Side-chain substitutions in a nanobody designed against a Tsukamurella DUF1877 protein

The target was a DUF1877 domain-containing protein from Tsukamurella, or possibly a single domain of it.

Target sequence: MSVIACYYRLAPAEYAALYDAGFDPDAWDENADRLEAEGRSVDIDQAHEALEAVLRAQGTAVPVVYAGRPVEDTEIGYGPIMLIPPHEVEAAAAALEARPAEAVITRETVRAAAGIGPVDDWSSADGLDYLRSAHSCLRTLYGAAHRSRQLVVLIMQ

The starting binder was a nanobody of 118 residues: QVQLVESGGGLVQAGGSLRLSCAASGSTSSLYTMGWYRQAPGKQRDFLAVIRIYGITKYADSVKGRFTISRDNAKNTAYLQMNSLKVEDTAVYYCAARDFGTTVFDYWGQGTQVTVSS

The predicted pose of the binder on its target:
């Protein structure tokens, strides 16, 4: 089954409270709903594999899509919660700000993602818009997290 | 600007089937997630099903196995096939849609009545 990637920005104190509660799935669902309502989350759908491939081929040195470290003894959806600490958030934000989505994701650059993800050829207008939207959503999320001195958690589900 | 129009509601006997359609029009190029909700009189609006642009689906436990969501991306239309209908399925059924990146539904249809008689 295909997997979606969701990113949440949190204050360190909010993360600590969730960690201390053991990331209980029901408690996480309530917190996720709140964070989503507050505009503190991004759902990039199935774009993660193709976007990762394009960014790697472009020489992006820092992790952006598949970022963070697994949090031991957590299990939400298809694996552990991935924690992206503030200094890695800063690096990811800078990488995404360096170039606009339209320069990173073009008919030419998406060849690196051929056959990757739910679409075989990303070079159509719809394919480019999908990947550019994912890039822009991540840029906005990481940028806001950095400005607010927040961390990010990634959940594959 | 997006408009959602539901159709296919009506009166059906318990055990019967009904298929709802939701046609999206307007600025639909960014509508990557479509879903169905329902609201019975005096109750909160309940989640039923959601479908993403490339086919990932999720269902409320109360309708798993009885309801199937599908979509036709070329027509910007979502469908809800409802089988083994029960009297408690009586409600106004709403189509919803949201833009890429969000989990909050911003676009809602006006609703279509489904009435299940015993």
């Amino acid at each position: 089954m295909s997997v979606i990637a969701c990113y949440y920005r949190l204050a360190p104190a909010e993360y600590a409270a969730l960690y201390d509660a053991g990331f209980d799935p029901d408690a996480w669902d309530e917190n996720a709903d709140r964070l989503e309502a507050e505009g503190r989350s991004v759902d990039i759908d199935q774009a993660h594999e193709a976007l990762e491939a394009v960014l790697r081929a472009q020489g992006t040195a820092v992790p952006v899509v598949y970022a963070g470290r697994p949090v031991e003894d957590t299990e939400i959806g298809y694996g552990p919660i991935m924690l992206i600490p503030p200094h890695e958030v800063e690096a990811a934000a800078a990488a995404l700000e360096a170039r606009p989505a339209e320069a990173v994701i073009t008919r030419e650059t998406v060849r690196a993602a051929a056959g990757i993800g739910p679409v075989d050829d990303w070079s159509s207008a719809d394919g480019l818009d999908y990947l550019r939207s994912a890039h822009s959503c991540l840029r906005t999320l990481y940028g806001a997290a950095h400005r607010s001195r927040q961390l990010v958690v990634l959940i594959m589900q | 600007q997006v408009q959602l129009v539901e159709s296919g509601g009506g009166l059906v006997q318990a055990g019967g089937s009904l298929r709802l359609s939701c046609a999206a029009s307007g600025s639909t190029s960014s509508l990557y997630t479509m879903g169905w909700y329902r609201q019975a009189p005096g109750k909160q609006r309940d989640f039923l099903a959601v479908i993403r642009i490339y086919g990932i689906t999720k269902y409320a436990d109360s309708v798993k196995g009885r309801f199937t969501i599908s979509r036709d991306n070329a027509k910007n239309t979502a469908y809800l096939q409802m089988n083994s209908l029960k009297v408690e399925d009586t409600a106004v059924y709403y189509c919803a849609a949201r833009d890429f990146g969000t989990t909050v539904f911003d676009y809602w249809g006006q609703g279509t009545q489904v009435t299940v008689s015993s």

Numbering runs sequentially along each chain and does not follow an antibody scheme. All structures and binding outcomes described here were computed predictions, and none was measured.

The site on the target included a strand running from S41 to D45, the adjoining Q46, and a helical face bearing D129, Y130, S133, A134 and C137. Other parts came from S2 to I4, the helical E36 and A37, the loop residues P118, V119 and W122, and Q157.

In the starting binder, F100 of CDR3 lay against the target's I44, Y130, S133, A134 and C137. Beside it, G101 made a backbone-to-backbone hydrogen bond with target D43, R98 formed a salt bridge to the same aspartate, and T103 touched target E36 and D43. In CDR2, R52 paired with target D43 and D45 and rested on I4, Y54 met target P118, V119 and Y130, and I56 met target S2 and Q46. Y32 of CDR1 leaned on target Y130. This design was the first lead, and each trial modified whichever design was the current lead.

The first trial combined I56->L in CDR2 with F100->D and G101->P in CDR3. In terms of predicted binding, it was a large step backward from the current lead. The binder could no longer be placed reliably on the target. Aspartate put a charge where a ring had met mostly nonpolar neighbors, and proline restricted the backbone and removed its amide hydrogen. Either could have hurt, but the three substitutions could not be judged separately.

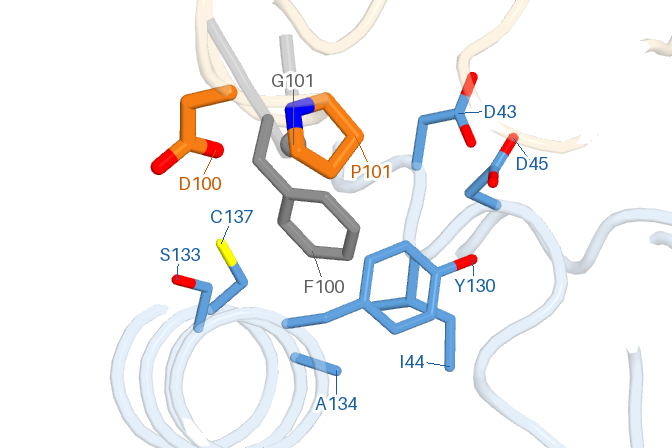
F100->D and G101->P are laid onto the earlier pose near target D43, I44, Y130 and C137, with old side chains in gray, new ones in orange and target residues in blue. These views use one predicted model apiece and draw its polar contacts as dashes; the text counts only contacts that most of the models share.

Given G101->A alone, binding was expected to be greatly diminished. Glycine had bonded to the backbone of target D43, whereas the alanine variant had no dependable pose. Since only a methyl group was added, the position probably had very little room or needed a backbone shape that glycine adopts most easily.

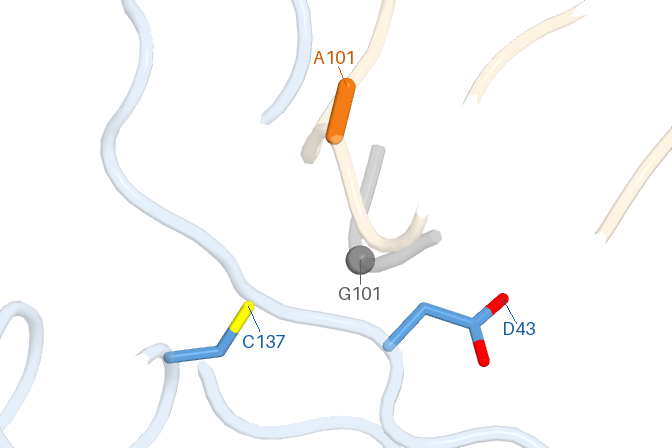
G101->A is shown with target D43 and C137.

In the next trial, R98->G in CDR3 was predicted to leave binding about unchanged. The salt bridge to target D43 disappeared, as did the backbone hydrogen bond from binder G101. Meanwhile binder Y32 gained hydrogen bonds to target S133 and to the backbone of D129 and Y130, which may have compensated. The current lead kept R98.

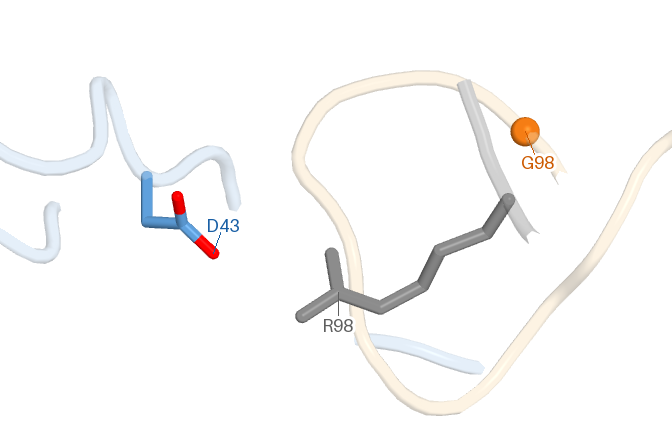
R98->G is shown beside target D43.

The G101->Y variant lost much of its predicted affinity. No trustworthy arrangement replaced the one in which glycine met target D43. A bulky ring would be hard to fit where two backbones approach closely, consistent with the alanine result.

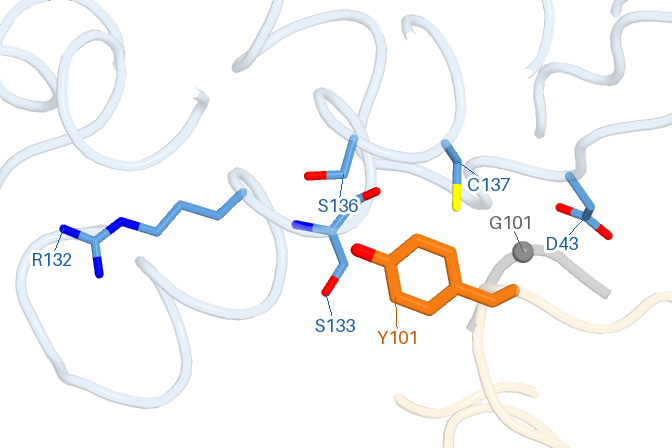
G101->Y is laid onto the earlier pose among target D43, R132, S133, S136 and C137.

After F100->K, computed affinity for the target was sharply reduced. Phenylalanine had spanned target I44 and the helix from Y130 to C137, but with lysine the binder's position became uncertain. A flexible, charged chain was presumably a poor replacement for a flat hydrophobic ring, even with acidic target residues nearby.

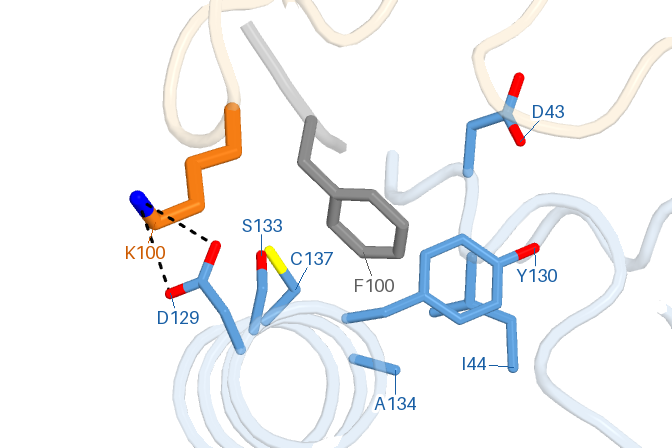
F100->K is shown with target D43, I44, D129, Y130, S133, A134 and C137.

With Y32->H in CDR1 and T103->L and V104->P in CDR3, the binder was predicted to hold the target more loosely. H32 only grazed target Y130, where tyrosine had rested against it. L103 kept the contact with target E36 but lost D43, and P104 gave up valine's faint touch on E36. These small losses may have added up, though their individual shares were unknown.

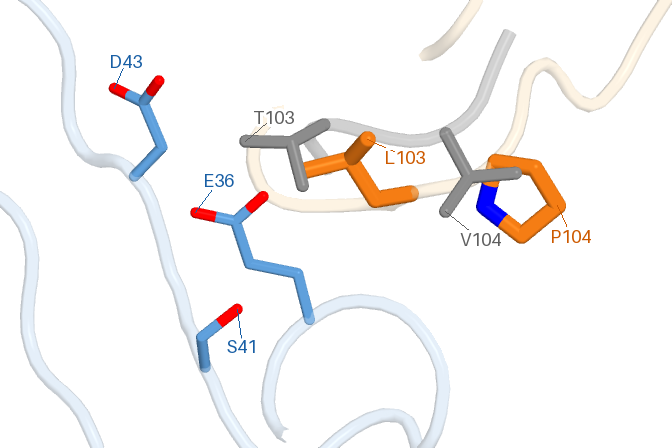
T103->L and V104->P are shown near target E36, S41 and D43.

For modeled binding, Y54->R in CDR2 was a major setback relative to the current lead. Tyrosine had covered target P118, V119 and Y130, and the arginine variant could not be positioned with any certainty. Proline, valine and an aromatic ring form a largely nonpolar surface, which likely suited another ring better than a charged group.

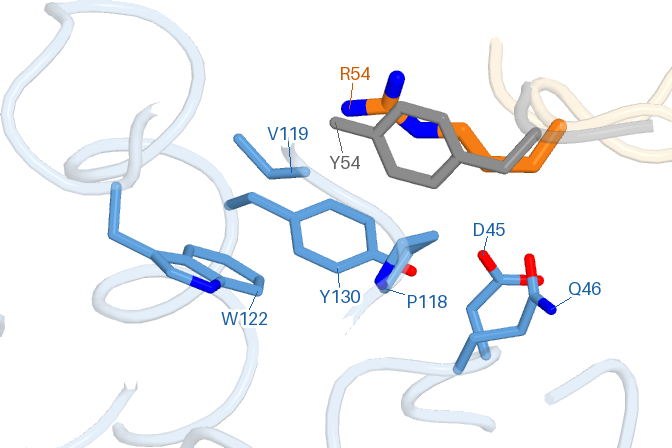
Y54->R is shown with target D45, Q46, P118, V119, W122 and Y130.

Given T28->I in CDR1, binding was expected to improve. Threonine had made no consistent contact, and isoleucine only brushed target D126 and D129, too little to explain the gain. New packing appeared in CDR2, however, between binder R52 and target D45, binder I53 and target Y130, and binder Y54 and target W122. The effect may therefore have been indirect, through the seating of the loops. This variant became the current lead.

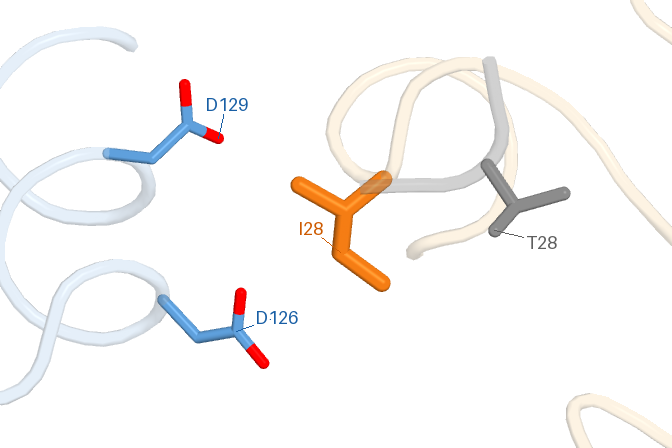
T28->I is shown near target D126 and D129, with the old binder laid onto the new pose.

Together, Y32->D, F100->W and G101->S were predicted to weaken binding severely. In the current lead, Y32 lay against target Y130 and formed hydrogen bonds to D129 and the backbone of D126 and Y130, while binder F100 now also reached target D45. The variant had no reliable pose. It brought an acid toward acids, enlarged a closely surrounded ring and replaced the glycine, so several causes were plausible.

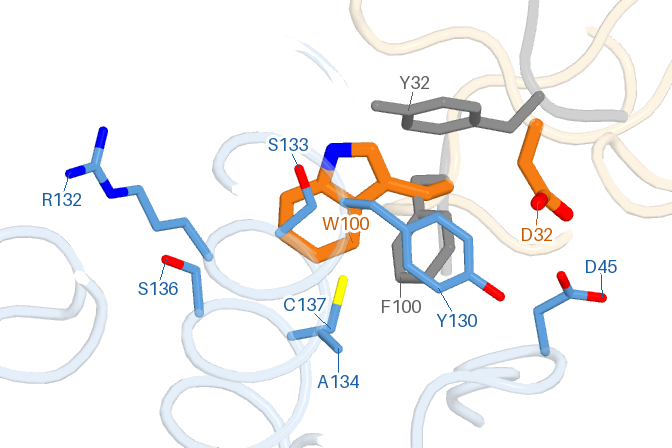
F100->W and Y32->D are laid onto the earlier pose near target D45, Y130, S133, A134 and C137.

The variant carrying I28->F, R52->K and F100->Y suffered a large loss of predicted affinity. Its placement was too uncertain to read contacts from. Lysine kept the charge that had paired with target D43 and D45 but lacked arginine's broad hydrogen-bonding group. Tyrosine added a hydroxyl to the ring at binder position 100, and phenylalanine added bulk near target D126 and D129. None of these could be singled out.

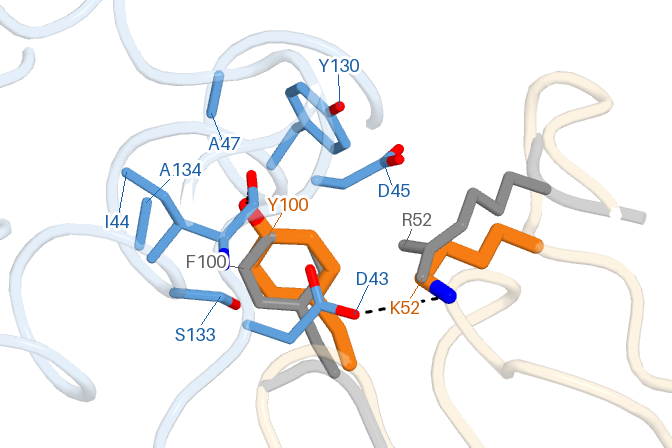
F100->Y and R52->K are shown with target D43, I44, D45, A47, Y130, S133 and A134.

Predicted affinity after F100->H alone was greatly reduced. Histidine still sat against target I44, Y130, S133 and A134, and it added hydrogen bonds to S133 and the backbone of I44, but it lost D45 and C137. The new bonds apparently did not repay the lost hydrophobic packing and the cost of taking a polar ring out of water. Extra hydrogen bonds do not by themselves make a better interface.

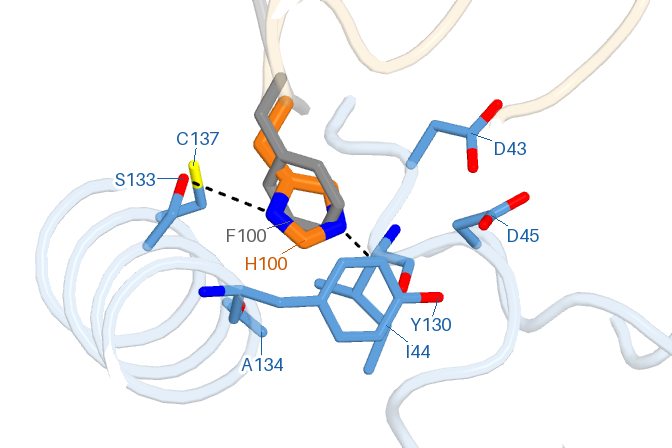
F100->H is shown among target D43, I44, D45, Y130, S133, A134 and C137.

Once Y32->F, Y54->H and G101->L were introduced, the binder was expected to bind far more loosely. No convincing complex emerged. The substitutions removed a hydroxyl near target D129, put a smaller polar ring at the target's P118, V119 and W122 patch, and added bulk beside target D43. Earlier trials made the loss of glycine a likely contributor, while leaving the other two effects open.

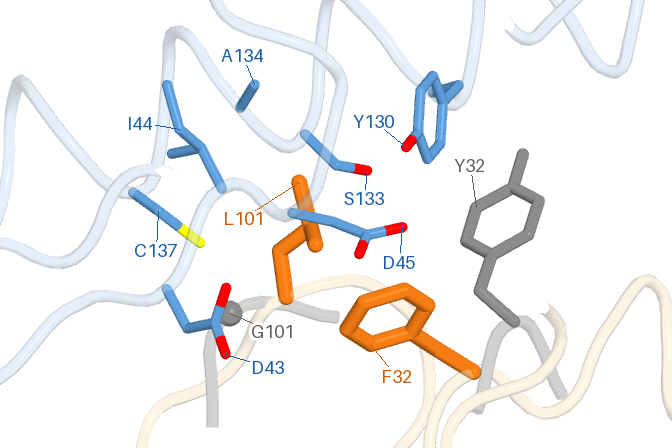
G101->L and Y32->F are shown with target D43, I44, D45, Y130 and C137.

In predicted binding, Y32->E fell far behind the current lead. Tyrosine's ring contact and hydrogen bonds around target D126, D129 and Y130 gave way to an unresolved pose. Repulsion between the new glutamate and those aspartates was a reasonable explanation, perhaps together with the loss of the ring.

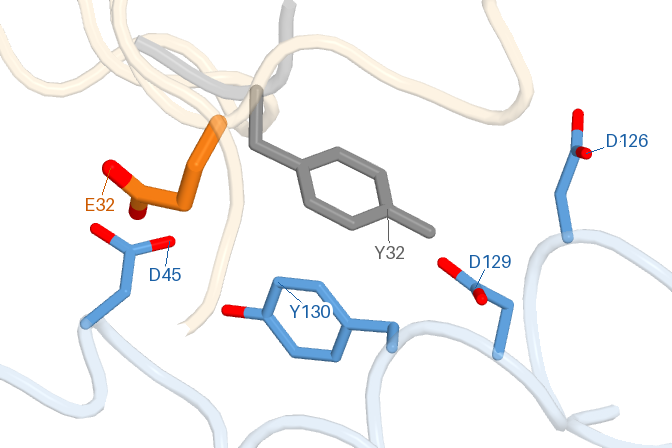
Y32->E is laid onto the earlier pose near target D45, D126, D129 and Y130.

With G101->V, much poorer binding was expected. The backbone pairing with target D43 could no longer be assessed because the binder had no well-defined position. Valine branches close to the backbone, and its result supported the inference from alanine and tyrosine that this part of CDR3 could not accommodate a side chain.

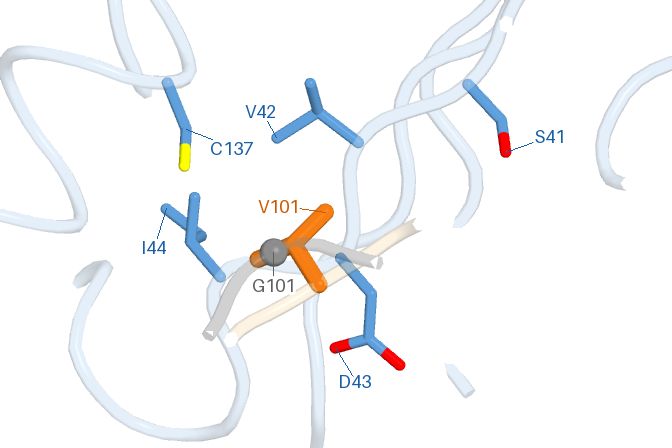
G101->V is shown with target S41, V42, D43, I44 and C137.

The combination of S30->K and Y32->F in CDR1 with D99->R in CDR3 was predicted to strengthen binding. K30 lightly touched target D126, where serine had made no lasting contact. F32 lost tyrosine's contacts, and position 99 had no stable partner before or after. Packing of binder R52 on target D45 and of binder Y54 on target W122 also lapsed, so the contacts did not explain the gain. Adding two positive charges and removing a negative one may have suited the acidic site at longer range. All three substitutions passed into the current lead.

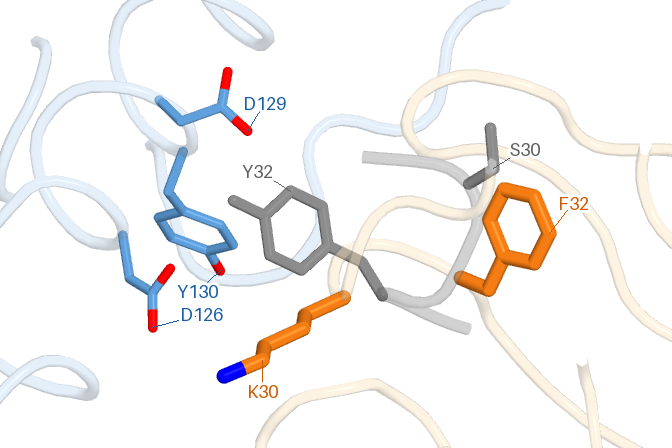
Y32->F and S30->K are shown near target D126, D129 and Y130.

The F100->W variant lost a great deal of modeled affinity. Phenylalanine had fitted between target I44 and D45 and the helix, whereas tryptophan yielded no credible pose. Tested alone this time, the larger ring suggested that this pocket selected for size and shape as well as hydrophobicity.

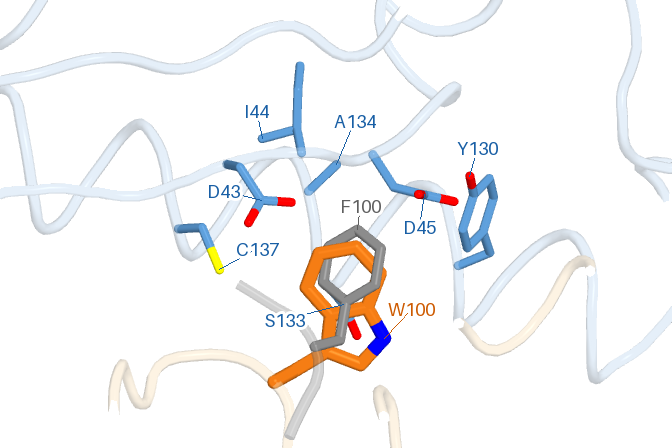
F100->W is shown among target D43, I44, D45, Y130, S133, A134 and C137.

After R52->Y in CDR2, predicted affinity improved. Tyrosine gave up the salt bridges to target D43 and D45, kept the contact with I4 and lay against D45. Binder I53 gained packing and a backbone hydrogen bond with target D45, and binder Y54 regained target W122. Salt bridges at a surface compete with water, so a closer fit of the loop may have been worth more than the charge pairs. This variant became the current lead.

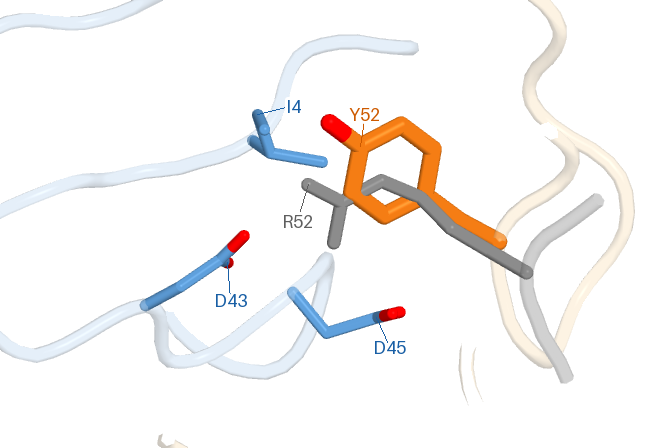
R52->Y is shown with target I4, D43 and D45.

With the reversion F32->Y, the binder was predicted to bind about as before. Neither ring held a persistent contact with the target, and binder K58 lost its packing against target I4 at no evident cost. The hydroxyl seemed unimportant in this setting, hinting that the earlier gain owed more to S30->K or D99->R than to Y32->F. The current lead kept F32.

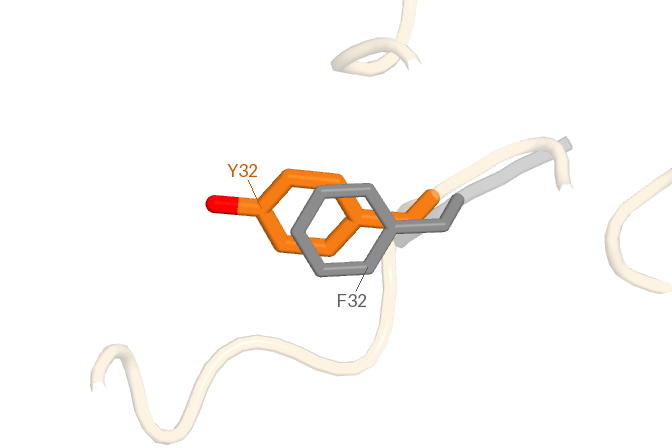
F32->Y is shown with no target residue close enough to be drawn.

The best design overall carried T28->I, S30->K, Y32->F, R52->Y and D99->R. It was predicted to bind far better than the starting nanobody, and its interface was modeled with confidence.

Final sequence: QVQLVESGGGLVQAGGSLRLSCAASGSISKLFTMGWYRQAPGKQRDFLAVIYIYGITKYADSVKGRFTISRDNAKNTAYLQMNSLKVEDTAVYYCAARRFGTTVFDYWGQGTQVTVSS

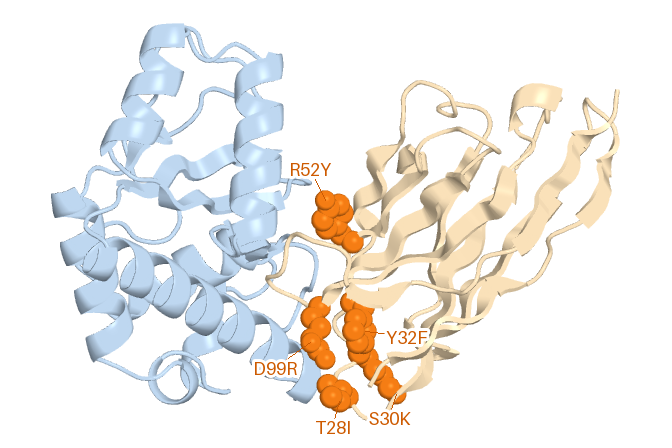
The whole final complex is shown with the target in pale blue, the binder in pale orange and the side chains that differ from the start as orange spheres.

Against this target, the predictions favored a binder anchored by F100 and G101 in CDR3. Position 100 called for phenylalanine between the target's I44 and D45 and its Y130 to C137 helix, since lysine, histidine and tryptophan each did much worse. Position 101 called for glycine against target D43, and even alanine was costly. Nearby, binder T103 contacted target E36 and S41 to D43, with a hydrogen bond to S41, and binder V104 contacted target E36. Both looked worth keeping, though they were changed only in a group. The salt bridge from binder R98 appeared dispensable.

In CDR2, the predictions favored aromatic and hydrophobic packing: Y52 on target I4 and D45, I53 on target D45 and Y130, and Y54 on target P118, V119, W122 and Y130. Binder I56 and K58 covered the target's N-terminal residues, and binder L31 met target D129 and Y130, although these three and I53 were never tested individually. At the binder's rim, the preferred designs had isoleucine at 28, phenylalanine or tyrosine at 32 and, more tentatively, added positive charge at 30 and 99. The changes to avoid were any side chain at 101, a charged, polar or larger residue at 100, arginine at 54, and an acid at 32 near the target's aspartates.